# Fitting an antibody to an AraC family regulator

An arginine on a loop of the target faces the antibody, with a helix and further arginines nearby. The target is a Streptomyces AraC family transcriptional regulator, possibly just one domain, and the binder is an antibody Fv.

Target sequence: MVDCGLEWDAIVITPLKRGLAALTHLALPIDRGYPVLADYVRQELIVHVRAGTARRCTAQGTRSLTTGSWLLMPTGQRGSLSATWLSTPHPTRPRFVDPGELSDALRHVDQTGAA

Starting design: VH: QVQLQQSGAELVKPGASVKLSCKASGYTSTSDFDYWVKQRPGQGLEWIGEIDLEYLETNFNEKFKSKATLTVDKSSSTAYMQLSSLTSEDSAVYYCTRSASLKYWGQGTLVTVSA VL: DIQMTQSPASLSVSVGETVTITCRASENIIFMVAWYQQKQGKSPQLLVYAADYLEDGVPSRFSGSGSGTQYSLKINSLQSEDFGSYYCQHYIRELKTFGGGTKLEIK

Modelled complex:
């Protein structure tokens, strides 16, 4: 279910709702070409970022996936490929969430949110 | 802290056009959108449309596609909505907002269309 | 388009009561719902985002809940300053629709 044509890293955020709250805090609307997937079964949000930048997200409760590496995708039981697009890649323009800003947003919602 | 200052009340005749402004101050993400909302007296909130502050792309509620035009002057941090071919149905308060969850709201601009 | 059906349209309640307002989305909106309060003559103010995250400065007597297509805003121990109108809105897609609103009046 990964879009072809752009190299990317990903940040996996647990739980899903926490990730959605962080994106809301960033003021970035979903479904505007920022690649974002939800794994509802695993309760994870998967946010694409520019290749080579995922480690700039230092918030707890996240993990990084590198571009083109299915070795970083969960294996085992069903649900590792159950991710559903919440926001598909922009057809002509690269749009990515900034991992540093995402990290800051996660820390903010952790301090003020329902967690 | 983001603040949105809207232009003053308008009293206009049917068939005319009006251009409303919304000046942002404080720090906002360059990836944000400016959103517009209509509220007729004693009625609920109705989403009009949005403009991407980075790429200037617009999306509209179908009801408003032929009624409203959205523009932005980046140098002055001011968004504009023009309403054309005004009728009494357009008499309302119009709000500008920012953030995906509409966190920041202007004070509203009253438009009164009166013969 | 995703429709948001909000109920009730109005409530007449006393200070100290607990109120629940509901919104049903026409399709799964995966917690991407916000709740707003609008006092007479004022702009709407954000109360809750992402279904149950409280906006900074909002009193803890407000809480959100829900999942899928069903979401609620709850106000415990209603205060006199809580009267006004309440709206839900989804923000999962470009066309952000509001619920029809709930007018909360003092009994």
């Amino acid at each position: 279910m990964v879009d072809c044509g752009l190299e990317w890293d990903a940040i996996v955020i647990t739980p899903l709702k926490r990730g959605l709250a962080a994106l809301t805090h960033l003021a970035l609307p979903i479904d505007r070409g920022y690649p974002v997937l939800a794994d509802y079964v695993r309760q994870e949000l998967i946010v694409h970022v520019r290749a080579g930048t995922a480690r700039r997200c230092t918030a707890q409760g996240t993990r990084s996936l590198t571009t083109g590496s299915w070795l970083l995708m969960p294996t085992g039981q069903r649900g590792s490929l159950s991710a559903t697009w919440l926001s598909t890649p922009h057809p002509t323009r690269p749009r990515f969430v900034d991992p540093g800003e995402l990290s800051d947003a996660l820390r903010h919602v952790d301090q003020t949110g329902a967690a | 802290q983001v603040q949105l200052q809207q232009s003053g009340a308008e009293l206009v005749k049917p068939g005319a056009s009006v251009k409303l402004s919304c000046k942002a101050s404080g720090y906002t993400s360059t990836s944000d959108f400016d959103y517009w909302v209509k509220q007729r007296p004693g009625q609920g909130l109705e989403w009009i449309g949005e403009i991407d502050l980075e790429y200037l792309e617009t999306n509209f509620n179908e009801k408003f596609k032929s009624k409203a035009t959205l523009t932005v002057d980046k140098s002055s941090s001011t968004a504009y909505m023009q309403l054309s071919s005004l009728t009494s149905e357009d008499s309302a308060v119009y709000y500008c907002t920012r953030s995906a969850s509409l966190k920041y709201w202007g004070q509203g601009t009253l438009v009164t269309v009166s013969a | 388009d995703i429709q948001m059906t909000q109920s009730p349209a109005s409530l007449s309640v006393s200070v100290g009561e607990t109120v629940t307002i509901t919104c049903r989305a026409s399709e799964n909106i995966i917690f991407m719902v916000a709740w707003y309060q609008q006092k007479q003559g004022k702009s709407p103010q954000l109360l809750v985002y992402a279904a149950d995250y409280l906006e900074d400065g909002v009193p803890s007597r407000f809480s959100g809940s829900g999942s899928g297509t069903q979401y609620s805003l709850k106000i415990n121990s209603l205060q006199s300053e809580d009267f006004g109108s309440y709206y839900c809105q989804h923000y999962i897609r470009e066309l952000k629709t509001f619920g029809g609103g709930t007018k909360l009046e003092i009994k």

All structures and binding effects here are computed by a predictive model, not measured. H: and L: mark the antibody's heavy and light chains, each numbered sequentially; unprefixed residues, like that arginine, R32, are the target's. Each mutant is built on and compared with the current lead, initially the starting design.

## The arginines and the helix face

Problem: H:Y55 lies against R93 and R95, L:I30 against Y40 and L86, and L:A50 against A21; L:D56 grazes H108 and T112. What does H:Y55->H/L:I30->L/L:A50->V/L:D56->R do?

Solution: Computed binding holds steady, so the lead stays. L:V50 adds K17 and L20, and L:L30 keeps its neighbors, but H:H55 loses R93 and the H:D52–R95 salt bridge disappears. Gains and losses may cancel.

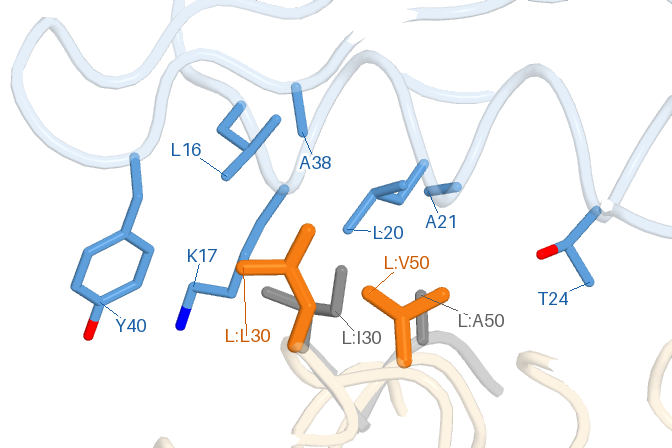
L:I30->L and L:A50->V near K17, L20, A21 and Y40, with old side chains gray, new ones orange and target residues blue. Only one of the repeated predictions is pictured each time, with dashes for its possible hydrogen bonds; the description keeps to bonds found in a majority of the models.

Problem: H:F33 covers P29 and R32, H:E50 forms a salt bridge with R32, L:D52 forms one with K17, and L:R93 brushes D31 and R32. How does H:F33->W/H:E50->N/L:D52->N/L:R93->M fare?

Solution: The calculation disfavors it. H:W33 keeps its contacts, but the uncharged asparagines give up both salt bridges, the likeliest cost.

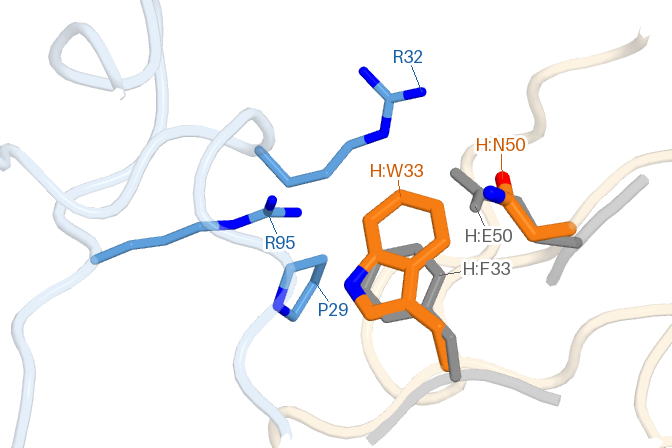
H:F33->W and H:E50->N beside P29 and R32.

Problem: H:Y55 rests on R93 and R95, and H:E57 pairs with both. What follows from H:Y55->F/H:E57->D?

Solution: The calculation shows no preference, and the lead stands. H:F55 keeps both contacts, suggesting the hydroxyl is dispensable. The shorter H:D57 reaches only R93, while H:E54 picks up R95.

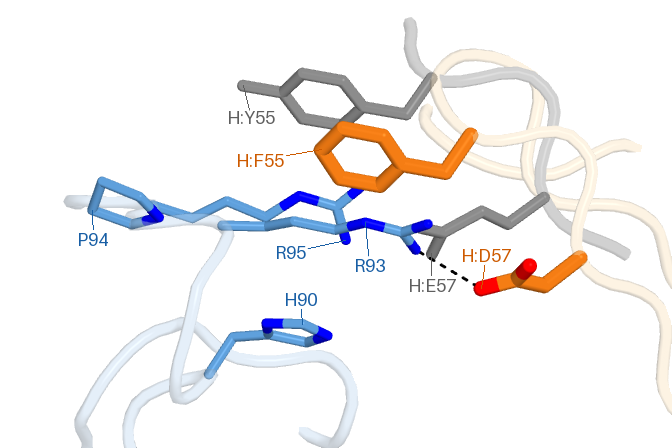
H:Y55->F and H:E57->D beside R93 and R95.

Problem: H:D32 skims A27, L:Y49 sits against A21 and T24, and L:K96 holds a like charge near R32. What about H:D32->N/L:Y49->F/L:K96->S?

Solution: It is expected to hurt. L:F49 keeps its contacts, H:N32 grazes Y34 and the repulsion disappears, though L:E94 slips off R32. The contacts give no clear explanation.

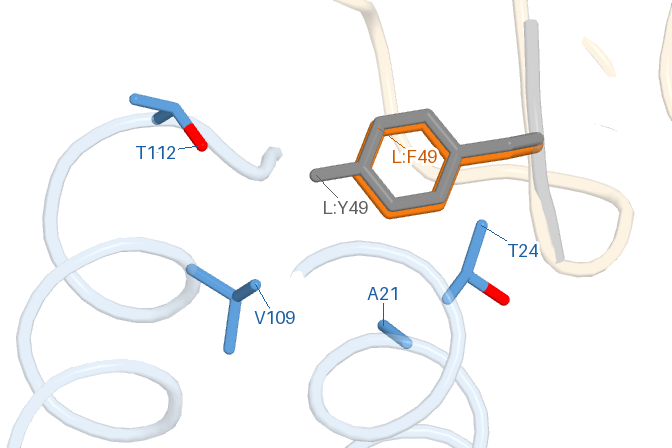
L:Y49->F near A21, T24 and V109.

Problem: L:R93 brushes D31 and R32, and L:E94 leans on R32 without a salt bridge. Does L:R93->K/L:E94->V change anything?

Solution: Computed binding goes up, making this the current lead. L:K93 has no stable contact, and L:V94 still meets R32. Valine may suit the arginine's hydrocarbon stem, but neither mutation is tested alone.

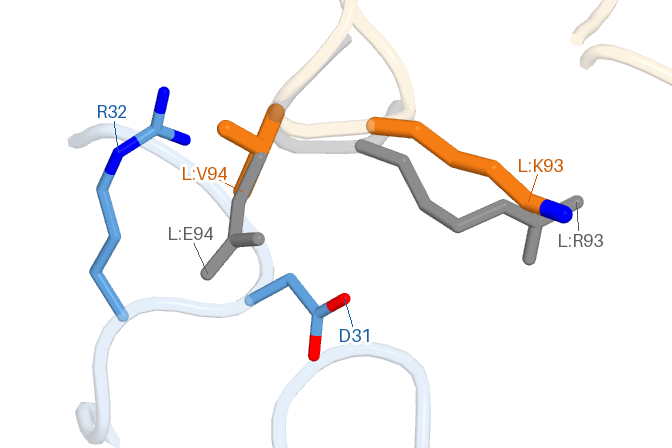
L:R93->K and L:E94->V beside D31 and R32.

## The first loop of each chain

Problem: H:D32 has no lasting contact, H:F33 covers P29 and R32, and L:M32 meets L20 and I30. What comes of H:D32->H/H:F33->Y/L:M32->L?

Solution: Little change is expected, and the lead stays. H:H32 hydrogen-bonds to Y34, H:Y33 keeps its neighbors, and L:L32 retains only L20, perhaps an even trade.

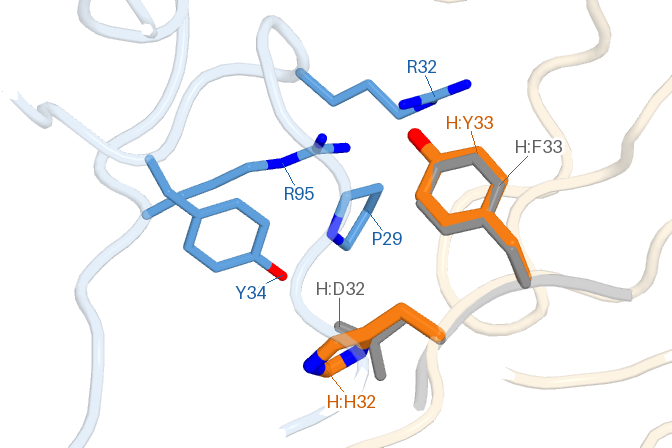
H:D32->H and H:F33->Y near P29, R32 and Y34.

Problem: H:T30 contacts E101, H:Y55 lies along R93 and R95, H:S99 meets A27, and L:I30 meets Y40. How does H:T30->K/H:Y55->D/H:S99->W/L:I30->K compare?

Solution: Computed binding goes down. H:K30 only grazes E101, H:W99 stays on A27, and H:D55 pairs with R95 while H:D52 lets go. L:K30 brings a charge against Y40 and L86. That mismatch or the lost ring at H:55 may be responsible.

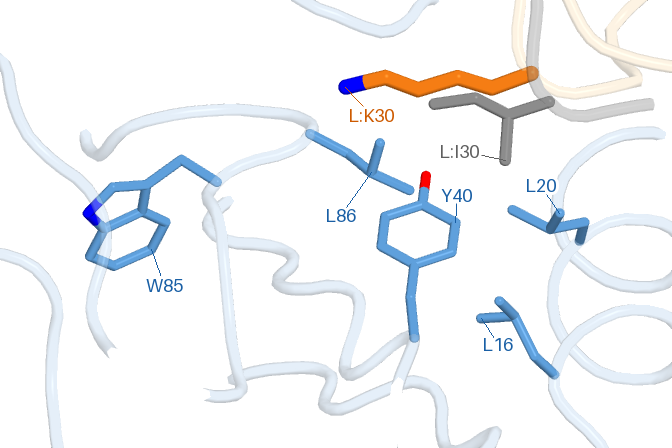
L:I30->K near Y40 and L86.

Problem: H:T30 touches E101, H:D32 lacks a partner, L:I30 meets Y40, and L:M32 meets L20 and I30. What happens with H:T30->S/H:D32->K/L:I30->V/L:M32->L?

Solution: The calculation favors it, and it becomes the lead. H:S30 and H:K32 lightly contact the stretch around A27, L:V30 keeps Y40, and L:L32 keeps L20. H:E57 regains R95, and L:F31 regains L20. Since L:M32->L also appeared in a neutral mutant, the other mutations may matter more.

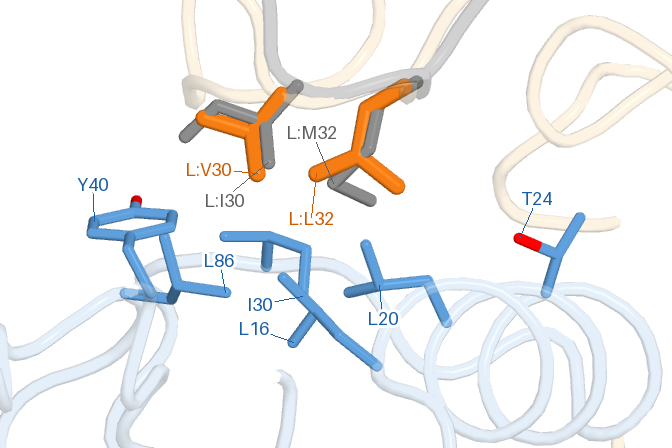
L:I30->V and L:M32->L near L20, I30 and Y40.

## From K17 to P29

Problem: H:Y35 skims P29 and R32, while L:Y53 spans K17, A21, V109, G113 and A114. What does H:Y35->V/L:Y53->L do?

Solution: Computed binding goes down sharply. H:V35 loses touch with the target, and L:L53 merely grazes A21. Leucine probably cannot replace a broad ring joining the helix to the target's C-terminal end, though H:V35 may share the blame.

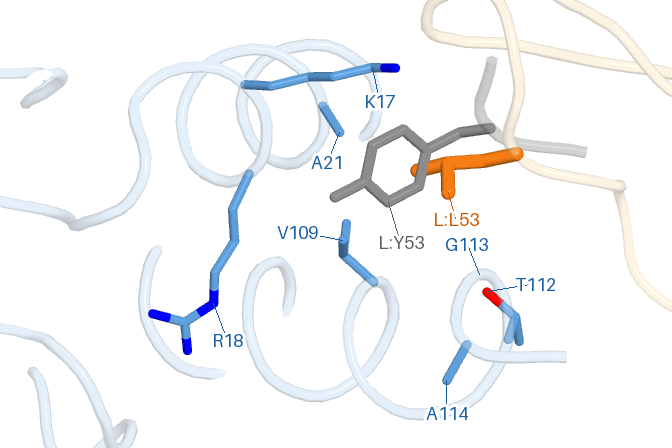
L:Y53->L among K17, A21, V109 and G113.

Problem: H:Y35 lies at the edge of P29 and R32, and H:S101 brushes T24. How does H:Y35->K/H:S101->F fare?

Solution: It is expected to hurt, even though H:F101 gains T24 and H25 and H:N59 hydrogen-bonds to R32. H:K35 makes no stable contact. Both replacements of H:Y35 accompany losses, so its ring may support the site.

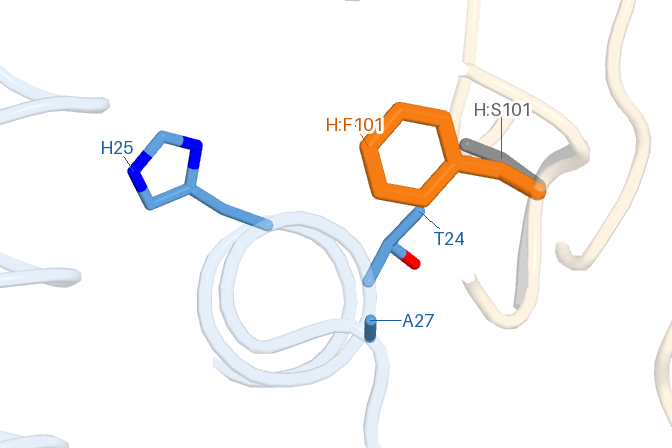
H:S101->F beside T24 and H25.

Problem: H:A100 touches A27, L:V30 touches Y40, L:F31 covers K17 and L20, and L:V94 meets R32. What about H:A100->V/L:V30->I/L:F31->Y/L:V94->A?

Solution: Computed binding is about level, leaving the lead in place. H:V100 adds T24 and L28, L:I30 adds L86, and L:Y31 keeps its neighbors. The looser hold of L:A94 on R32 might offset the gains.

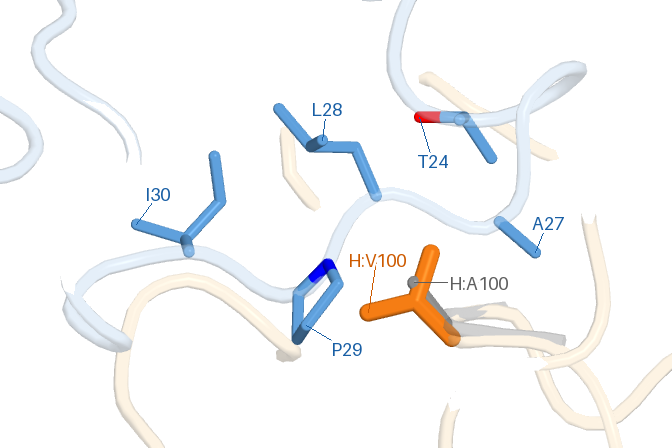
H:A100->V near T24, A27 and L28.

Problem: With H:A100 on A27 and L:V94 on R32, what does H:A100->V/L:V94->I give?

Solution: It is neither favored nor disfavored, and is not kept. H:V100 again adds T24 and L28, and L:I94 holds R32. Extra contact at H:100 thus seems to buy little even with R32 covered.

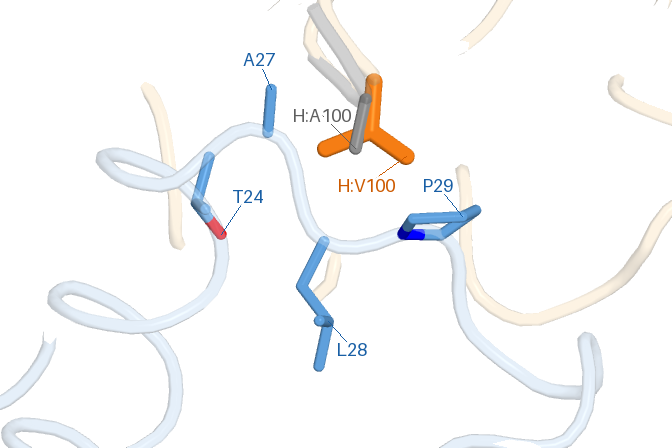
H:A100->V beside T24, A27, L28 and P29.

## Around R32 and A21

Problem: H:S99 skims T24 and A27, L:I92 skims I30 and D31, and L:K96 sits near the like-charged R32. What follows from H:S99->G/L:I92->F/L:K96->S?

Solution: It is expected to help and takes over as lead. L:F92 reaches L86, L:L32 regains I30, and H:G99 grazes A27, although H:E57 loses R95. Added nonpolar contact and relieved repulsion are plausible causes, but L:K96->S also appeared in a disfavored mutant and cannot take the credit alone.

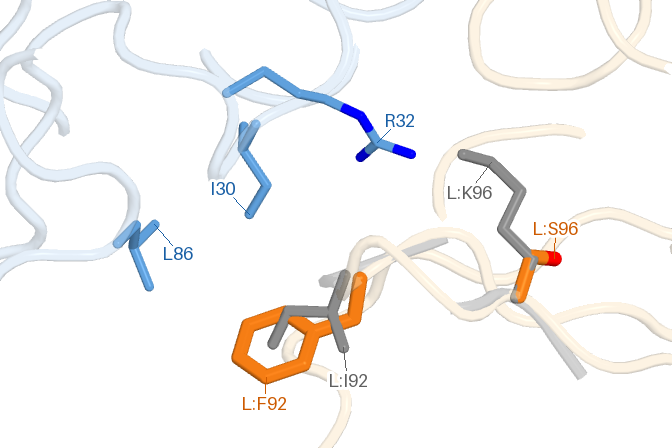
L:I92->F and L:K96->S near I30, R32 and L86.

Problem: H:E57 pairs with R93, H:A100 meets A27 and P29, L:A50 meets A21, and L:Y53 spans K17, A21, V109 and G113. How does H:E57->H/H:A100->F/L:A50->F/L:Y53->L compare?

Solution: The calculation strongly disfavors it and cannot place the antibody reliably, so contacts are unknown. Rings replacing alanines may crowd the interface, on top of removing an acid and L:Y53.

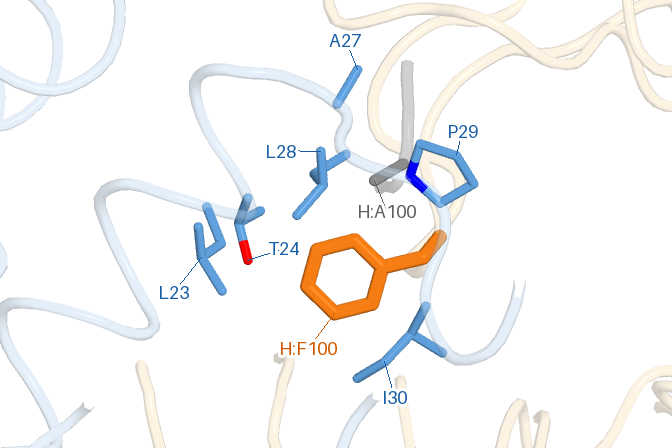
H:A100->F near T24, A27 and P29.

Problem: L:L32 meets L20 and I30, L:Y49 and L:Y53 flank A21 and V109, and L:V94 holds R32, partly through a backbone hydrogen bond. What does L:L32->Y/L:Y49->T/L:Y53->Q/L:V94->Y do?

Solution: Computed binding goes down steeply, and the antibody shifts. L:Y32 moves to T24 and L28, L:Q53 to H108, and L:Y94 toward D31, while L:T49 only brushes T24. New hydrogen bonds apparently cannot make up for the lost aromatic cover.

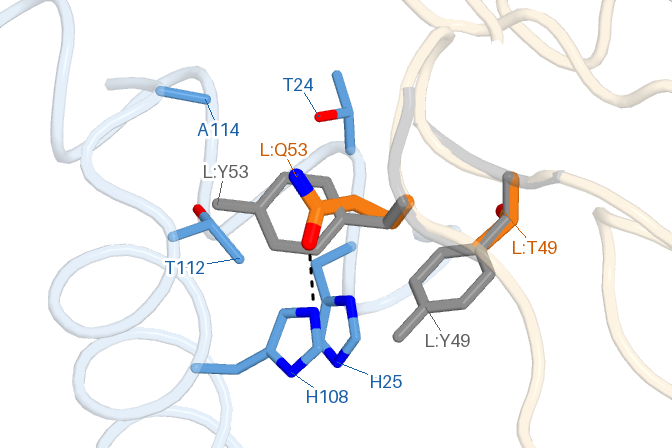
L:Y49->T and L:Y53->Q near T24 and H108, with the old binder laid onto the new pose.

Problem: H:F33 covers P29 and R32, L:F31 covers K17 and L20, and L:D56 hydrogen-bonds to H108. What comes of H:F33->K/L:F31->W/L:D56->H?

Solution: It is disfavored by the calculation. L:W31 keeps its contacts, but L:H56 loses H108 and the H:D52–R95 bridge breaks. H:K33 leaves P29 and sets a positive charge beside R32, the likeliest problem.

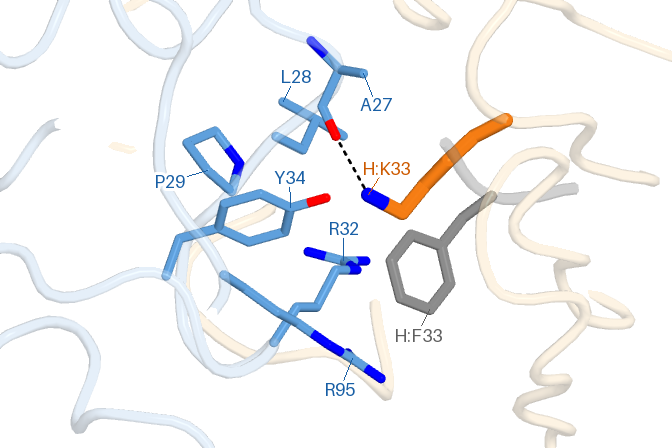
H:F33->K beside P29 and R32.

## What the target wants

The best design combines L:R93->K/L:E94->V, H:T30->S/H:D32->K/L:I30->V/L:M32->L and H:S99->G/L:I92->F/L:K96->S. Its modelled interface is confident, and it is strongly favored over the start.

Final design: VH: QVQLQQSGAELVKPGASVKLSCKASGYTSSSKFDYWVKQRPGQGLEWIGEIDLEYLETNFNEKFKSKATLTVDKSSSTAYMQLSSLTSEDSAVYYCTRGASLKYWGQGTLVTVSA VL: DIQMTQSPASLSVSVGETVTITCRASENIVFLVAWYQQKQGKSPQLLVYAADYLEDGVPSRFSGSGSGTQYSLKINSLQSEDFGSYYCQHYFKVLSTFGGGTKLEIK

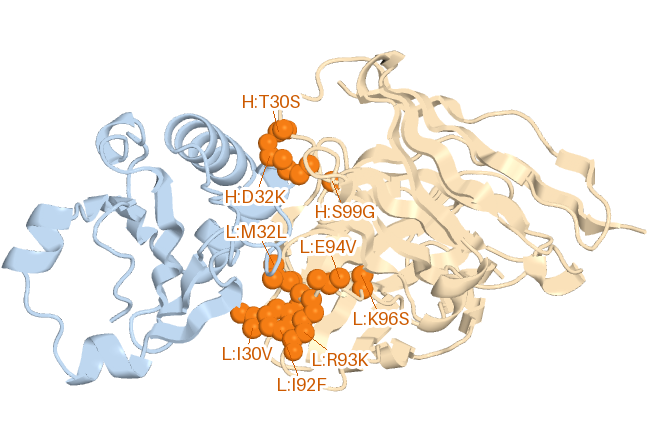
The final complex, target pale blue and binder pale orange, with side chains that differ from the start as orange spheres.

The predictions favor acids facing the target's basic residues: H:E50 at R32, H:D52 at R95, H:E57 at R93 and L:D52 at K17. They also favor rings over this surface: H:F33 on P29 and R32, H:Y55 along R93 and R95, and L:F31, L:Y49, L:Y53 and L:Y91 along the helix from K17 to T24. Every mutant lacking L:Y53 fares far worse, though each carries other mutations.

Nonpolar side chains suit L:30, L:32 and L:92, facing Y40, L20, I30 and L86, and a modest one suits L:94 beside R32. Alanine suffices at H:100 and L:50, where valine appears tolerated. The calculations argue against positive charge next to R32, neutralizing the salt-bridging acids, and replacing H:Y35 or L:Y53 with nonaromatic residues.